# Substitutions in a minibinder against a DUF5318 protein

The target is a DUF5318 domain-containing protein from Actinomycetota.

Target sequence: MSARSRTSLRGSAHGVHTGSTYSDVVRNQRQVVDYALQRRALLAEVYSGRVGTMDVCDASPYLLRAAKFHGQSTDSSCPVCRREALAQVSWVYGDELKHVAGSARAPDELDRMAGLFGEFTVYVVEVCRSCSWNHLVQSYVLGTGETQPRSRRTAGQ

Starting binder sequence: QKKERKKFKKILKKLKKEIKEEIKKNGGDFSYSDAIERVLERLSEEPGRYLSVRILWELIEFVAQQ

The two are predicted to dock like this:
């Protein structure tokens, strides 16, 4: 199999938005970590009174701003205050990202970045803009993969 | 709240120091992504510790300043 570009992300070329959530299945996401068990365990401690709401409703002003300007609305209500739907913010990190590392990105931006960088990590965080609840949802790796193995499996060599 | 914030600041200070030292030792081979993964692995072993989310954002801001 010598075709490297057989699965180019045409969605990014056409700007198709509907592919962003679907791209979790279509794009080659690696090293997926799901934080649902940790979230459930923490909420059990909050509901039992062992952890105070002030200790978990502590989103920083930076995260709250990111949720406002770069967040994606969800259908899920905040599990603590129940007054507002959660927003999700995706943060990107990677050694190839240079100055864009540590920034919040919308799904269409993630699609574009996945075609530009060899490897970077996405951290998805849920945020309540009302009470400041926040928690990791998942993390995963994206990218072209061209730099990951450095196997040099080029056509000539 | 004061006890938790003091504990959080101490943990974060230690982690930032470790990251700076690793960068110096490795001459830039130490990646910021690896540092964040190491922190998240440590914090995942303590589910129900709200500090993991705070530490992630503090590290994100710290890394962005380097």
């Amino acid at each position: 199999m010598s075709a490297r570009s057989r699965t180019s992300l045409r969605g990014s070329a056409h700007g198709v938005h509907t592919g962003s959530t679907y791209s979790d299945v279509v794009r080659n996401q690696r090293q997926v970590v799901d934080y649902a068990l940790q979230r459930r365990a923490l909420l059990a401690e909050v509901y039992s009174g062992r952890v105070g709401t002030m200790d978990v409703c502590d989103a920083s002003p930076y995260l709250l701003r990111a949720a406002k300007f770069h967040g994606q609305s969800t259908d899920s209500s905040c599990p603590v205050c129940r007054r507002e739907a959660l927003a999700q913010v995706s943060w990107v990190y990677g050694d190839e990202l240079k100055h864009v590392a540590g920034s919040a990105r919308a799904p269409d931006e993630l699609d574009r970045m996945a075609g530009l960088f060899g490897e970077f990590t996405v951290y998805v965080v849920e945020v309540c803009r009302s009470c400041s609840w926040n928690h990791l949802v998942q993390s995963y790796v994206l990218g072209t993969g061209e730099t990951q193995p450095r196997s040099r499996r080029t056509a000539g060599q | 709240q004061k006890k938790e914030r003091k504990k959080f600041k101490k943990i974060l200070k230690k982690l930032k120091k470790e990251i700076k030292e690793e960068i110096k030792k490795n001459g830039g081979d130490f990646s910021y992504s690896d540092a964040i993964e190491r922190v998240l692995e440590r914090l995942s072993e303590e589910p129900g510790r709200y500090l993991s989310v705070r530490i992630l954002w503090e590290l994100i801001e710290f890394v962005a300043q380097q």

Every structure and outcome here is a computed prediction, not a laboratory measurement.

## Variant 1: Y50K and V53L

With Y50K and V53L applied, predicted binding to the target is reduced. Both positions lie in the binder's third helix. Neither this variant nor the starting design can be placed reliably on the target, so contacts cannot explain the decline. The starting design remains the current lead.

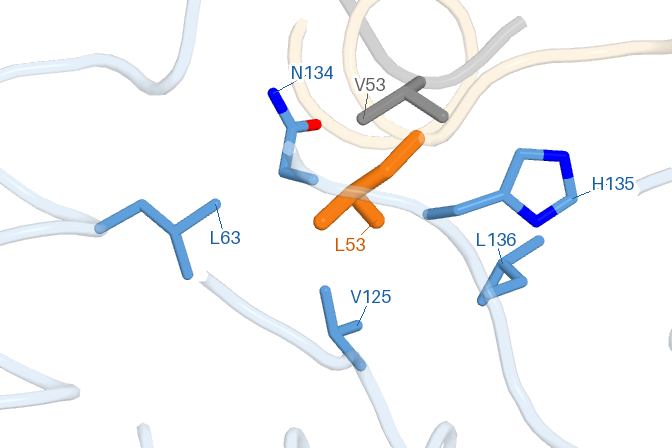
V53L is shown with the old side chain in gray, the new one in orange, and target L63, V125, N134, H135 and L136 in blue. Only one of the repeated predictions is pictured each time, with dashes for its possible hydrogen bonds; the discussion ignores those that don't recur across predictions.

## Variant 2: R54T

With R54T, the binder is expected to bind less avidly. A long, positively charged side chain in helix 3 becomes short and neutral. The binding geometry is uncertain before and after, so no particular lost contact can be blamed, and R54 stays.

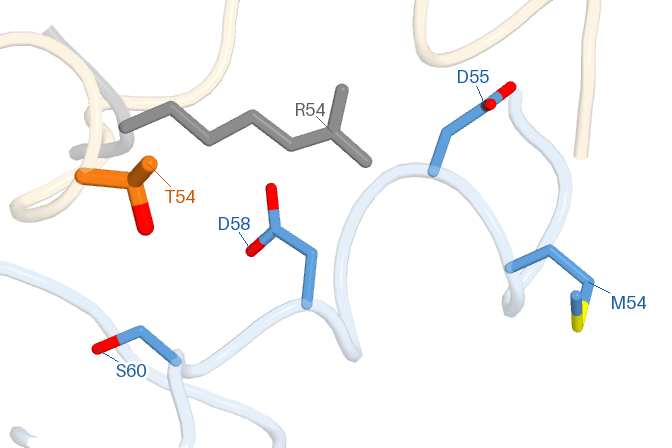
R54T is shown with target M54, D55, D58 and S60.

## Variant 3: R54M

R54M seems to hurt predicted binding. Methionine keeps much of arginine's length but none of its charge. Together with the threonine result, this suggests that arginine's charged tip matters, although there is still no dependable model of the complex. The current lead is unchanged.

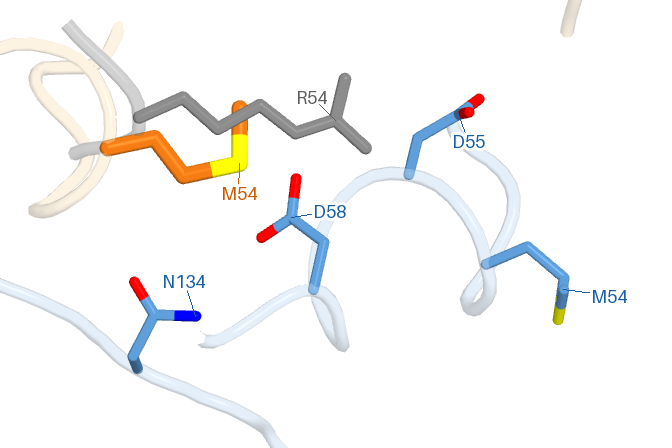
R54M is shown with target M54, D55, D58 and N134.

## Variant 4: L40K

With L40K applied, modelled binding is enhanced. The binder now takes up a definite position, with K40 in helix 2 hydrogen bonding to target Y123. Leucine's side chain cannot form such a bond, so lysine's reach and polar tip plausibly help to locate the helix. This variant becomes the current lead.

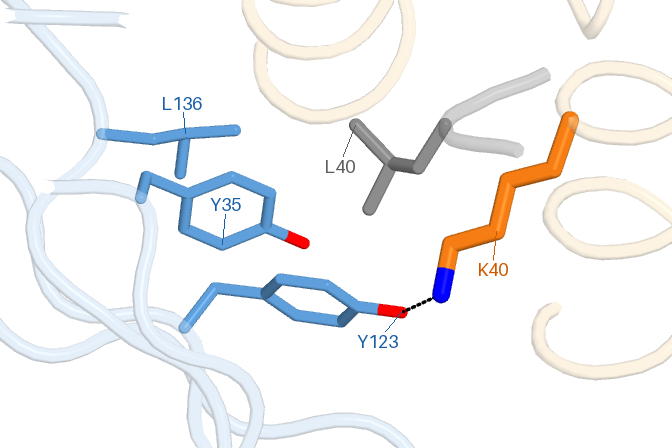
L40K is shown with target Y35, Y123 and L136.

## Variant 5: I60L

With I60L, the binder is predicted to bind far more avidly. In helix 3, either residue rests against target Y93 and Y123 and makes a backbone hydrogen bond to Y93. The new contacts appear elsewhere: binder R5 hydrogen bonds to the backbone of target R50, binder Y32 meets target A101, and the backbone of binder S33 bonds to target D95.

Leucine branches farther from the backbone and suits helices better than isoleucine, which may let the whole binder settle more closely. I60L is carried forward.

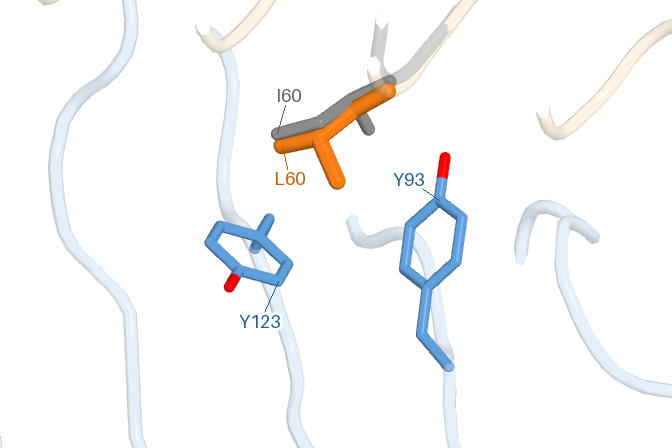
I60L is shown with target Y93 and Y123.

## Variant 6: S31N and W57F

Together, S31N and W57F seem to hurt predicted binding severely. In the current lead, S31 in a binder loop hydrogen bonds to target D95, while W57 in helix 3 nestles among target L63, W91, V125 and L136. The variant has no reliable placement. Phenylalanine may underfill that hydrophobic patch, or asparagine may fit poorly beside D95; the two effects cannot be separated. Neither substitution is kept.

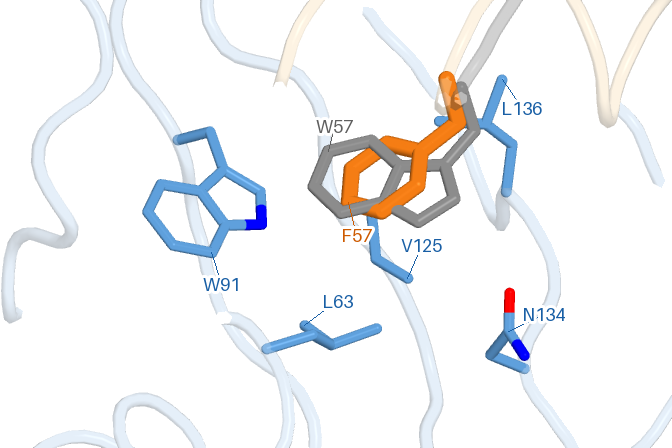
W57F is shown with target L63, W91, V125, N134 and L136.

## Variant 7: R5A, R49L and L60I

With R5A, R49L and L60I applied, computed binding is greatly reduced. Position 5 in helix 1 loses its hydrogen bond to the backbone of target R50, and position 49 in helix 3 loses a glancing contact with target Q38. The restored I60 still meets target Y93, but without the hydrogen bond or the contact with Y123. Undoing I60L probably contributes, though the arginine substitutions may share the blame. All three are discarded.

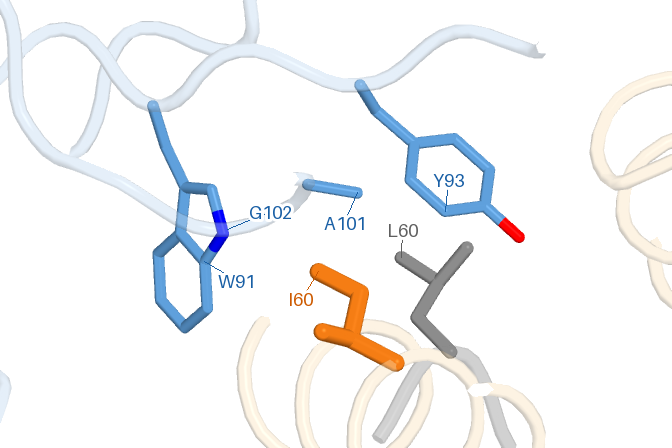
L60I is shown with target W91, Y93, A101 and G102, with the old binder superimposed on the new pose.

## Variant 8: R49E and L51Y

With R49E and L51Y, the binder is expected to bind more avidly. Both sit in helix 3. E49 only grazes target Q38, as arginine does, while Y51 brushes target V51 where leucine has no lasting contact. These faint contacts do not explain the gain or show which substitution supplies it. Both enter the current lead.

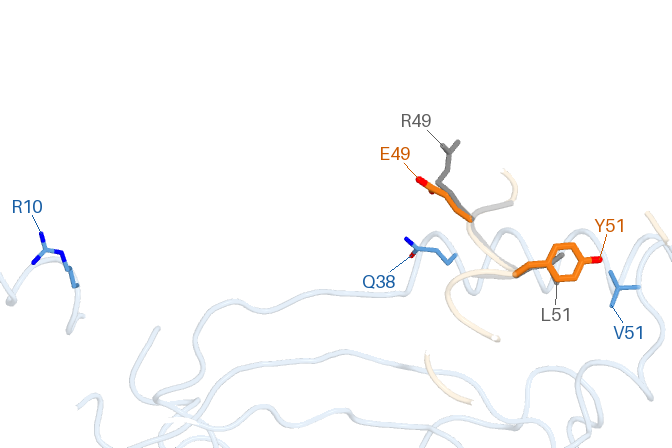
R49E and L51Y are shown with target R10, Q38 and V51.

## Variant 9: E61D

E61D appears to weaken modelled binding. E61 in helix 3 hydrogen bonds to target S60 and lies against target Y62. Aspartate, one methylene shorter, keeps the bond but loses the contact with Y62. That loss may outweigh a new hydrogen bond between binder W57 and target N134, at least in this sequence background. E61 stays.

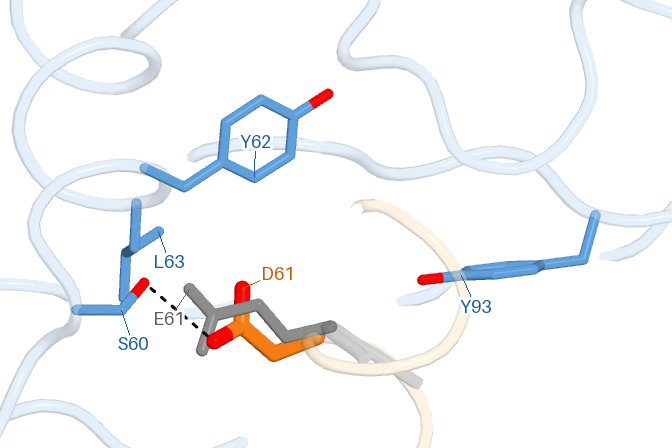
E61D is shown with target S60, Y62, L63 and Y93.

## Variant 10: Q1S, S33D and Y50V

With Q1S, S33D and Y50V applied, predicted binding is enhanced. At the binder's N terminus, S1 gains a light contact with target E45. In helix 2, D33 keeps the backbone hydrogen bond to target D95, replaces serine's other bond with one to the D95 backbone, and fits against G94 and D95, although this brings two negative charges close.

In helix 3, V50 retains tyrosine's contacts with target A41 and L42 but gives up Q38 and E45, and binder Y51 now hydrogen bonds to E45. The smaller valine may make room for its neighbour, but no substitution is tested alone. All three are carried forward.

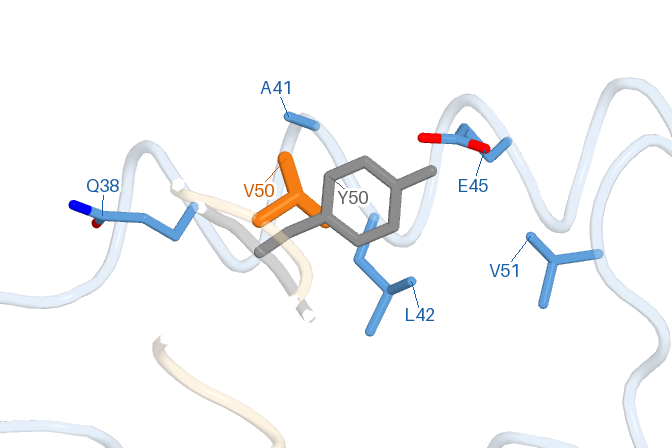
Y50V is shown with target Q38, A41, L42, E45 and V51.

## Variant 11: D33W, V50I and R54A

With D33W, V50I and R54A, the binder is predicted to bind far less avidly, and its position on the target becomes uncertain. In the current lead, R54 forms a salt bridge with target D58, hydrogen bonds to the backbones of V56 and N134, and lies along L42 and V56. Alanine cannot reproduce that network, a likely cost given the earlier results at position 54. Bulky tryptophan beside target G94 and D95, or isoleucine against A41 and L42, could add to the damage. None is kept.

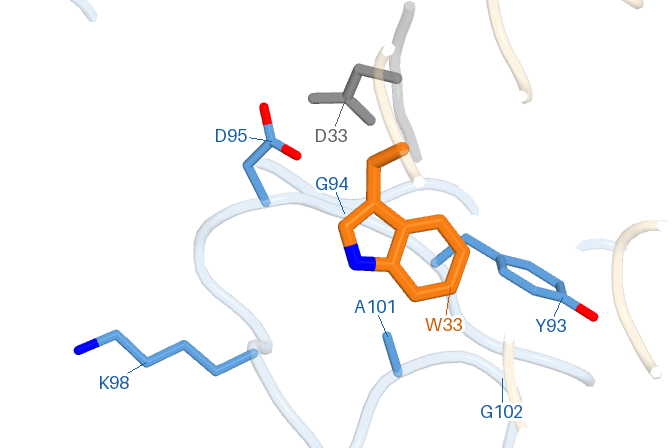
D33W is shown with target Y93, G94, D95, K98, A101 and G102.

## Variant 12: D29A and Q65R

The pairing of D29A and Q65R seems to hurt computed binding. D29, in a binder loop, rests against target R152, whereas alanine only skims R153. Near the end of helix 3, Q65 contacts target Y62, whereas arginine finds no stable partner. Either loss could account for the decline, despite a new contact between binder A64 and target Y93. The current lead stands.

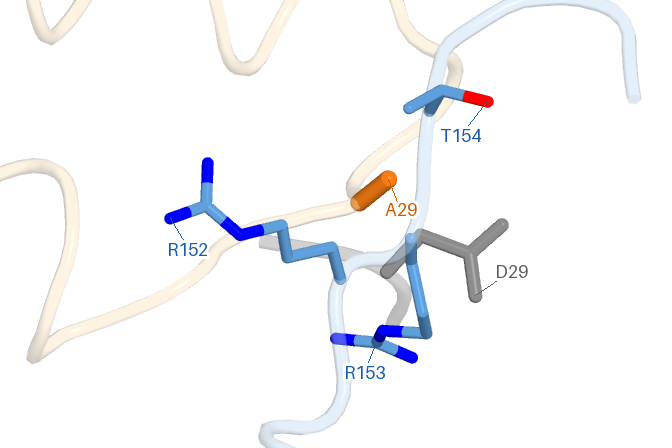
D29A is shown with target R152, R153 and T154.

## Variant 13: R5V and D33N

With R5V and D33N applied, predicted binding is roughly maintained. N33 still hydrogen bonds to target D95 and removes the like-charge pairing, but loses contact with G94. V5 meets target D55, replacing arginine's now marginal contacts with target R50 and V51.

Nearby, binder K9 gains a salt bridge to D55 and the backbone of binder S1 bonds to target E45, while binder E4 comes unfavorably close to that same glutamate. The gains and costs may cancel, and the current lead is retained.

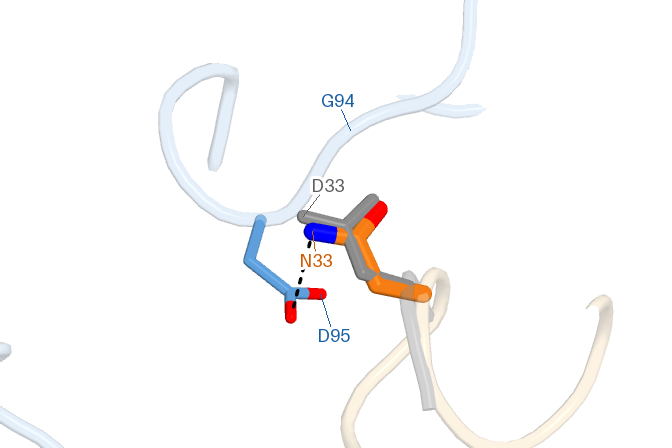
D33N is shown with target G94 and D95.

## Variant 14: N26Y and V63I

With N26Y and V63I, the binder is expected to bind more avidly. Position 26 in helix 1 has no persistent target contact with either side chain, and position 63 in helix 3 stays at the fringe of target Y93. The contacts do not explain the improvement; an effect on the binder's own fold is one possibility. Both substitutions join the current lead.

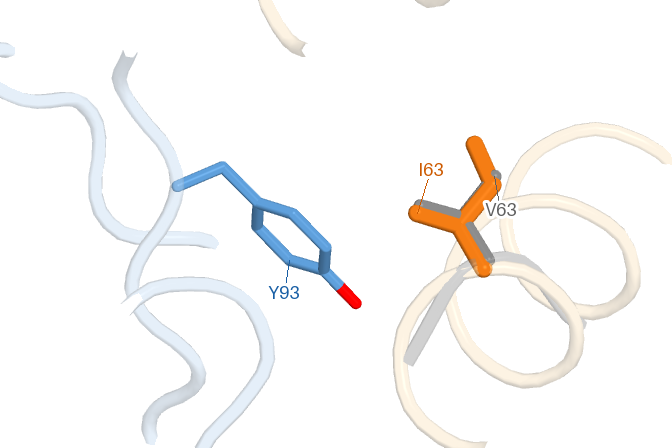
V63I is shown with target Y93.

## Variant 15: D33L and A64L

Combining D33L and A64L appears to weaken predicted binding sharply. L33 still sits against target G94 and D95 and keeps its own backbone hydrogen bond, but its side chain cannot bond to the D95 backbone. In helix 3, L64 adds target Y93 to alanine's contacts with W91 and G102. Elsewhere, binder Y51 loses its bond to target E45.

A nonpolar group beside D95 may be costly, or extra bulk at position 64 may displace the helix. Neither substitution is kept.

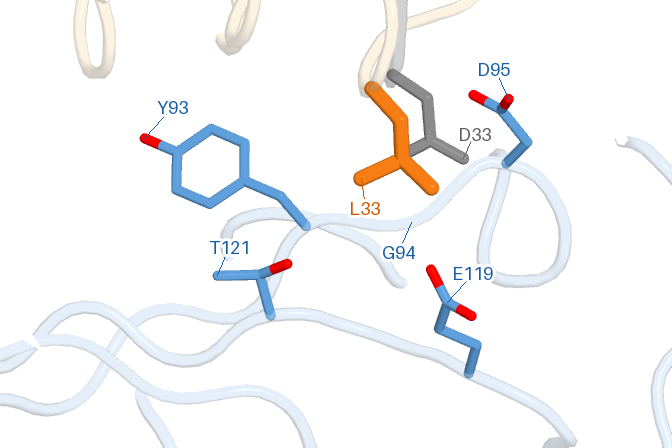
D33L is shown with target Y93, G94, D95, E119 and T121.

## Variant 16: E37A and E61D

With E37A and E61D applied, modelled binding is about the same. Position 37 in helix 2 has no regular target partner before or after. D61 again keeps the bond to target S60 and loses Y62, while binder W57 again bonds to target N134. Since E61D alone is unfavorable in variant 9, either E37A or the intervening substitutions may offset its cost. The current lead stays.

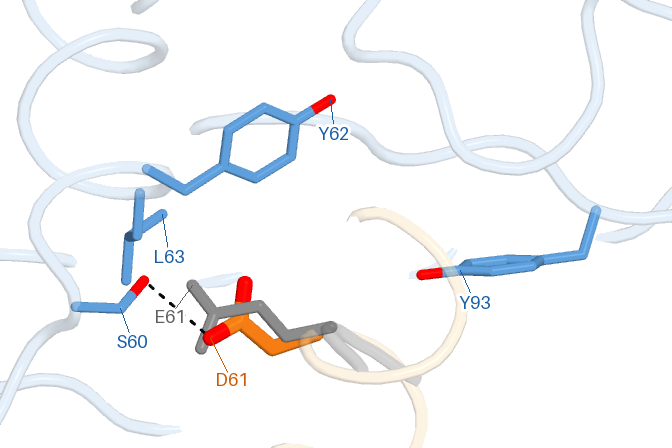
E61D is shown beside target S60, Y62, L63 and Y93.

## The final design

The best design overall is variant 14, which carries Q1S, N26Y, S33D, L40K, R49E, Y50V, L51Y, I60L and V63I. Its predicted binding is far better than the starting design's, and its interface is modelled with confidence.

Final binder sequence: SKKERKKFKKILKKLKKEIKEEIKKYGGDFSYDDAIERVKERLSEEPGEVYSVRILWELLEFIAQQ

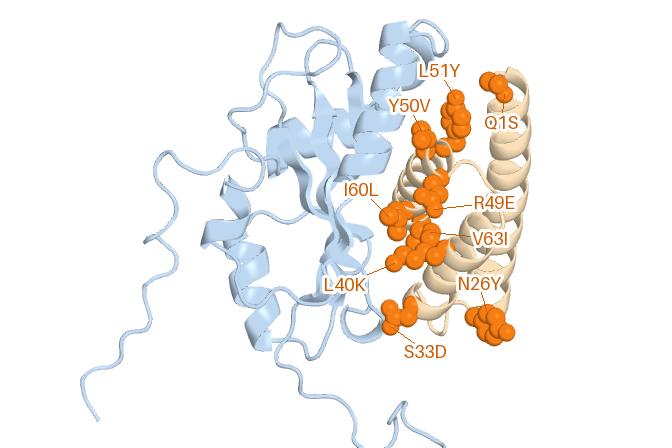
The final complex is shown with the target in pale blue, the binder in pale orange, and side chains that differ from the start as orange spheres.

## What this target wants from a binder

The predictions favor an interface built around helix 3. Binder W57 supplies a large aromatic group to the patch formed by target L63, W91, V125 and L136, with V50, V53 and L56 extending the nonpolar face. At position 60, against target Y93 and Y123, leucine is strongly preferred to isoleucine.

Around this core, the favored side chains are polar and long enough to reach their partners. Binder R54 engages target D58 and nearby backbone groups, and K40 bonds to target Y123. Binder Y51 bonds to target E45, E61 spans target S60 and Y62, and Q65 also meets Y62. In the final model, binder R5 forms a salt bridge with target D55, though it appears replaceable. Binder S31, Y32 and D33 hold the target's D95 loop, where a small polar residue such as aspartate or asparagine seems to suit position 33.

The predictions argue most directly against replacing R54, or returning to L40 or I60, while the cost of shortening E61 depends on context. They also caution against shrinking W57, enlarging S31 or A64, and placing a bulky hydrophobic residue at position 33, although each of these warnings rests on substitutions made in combination.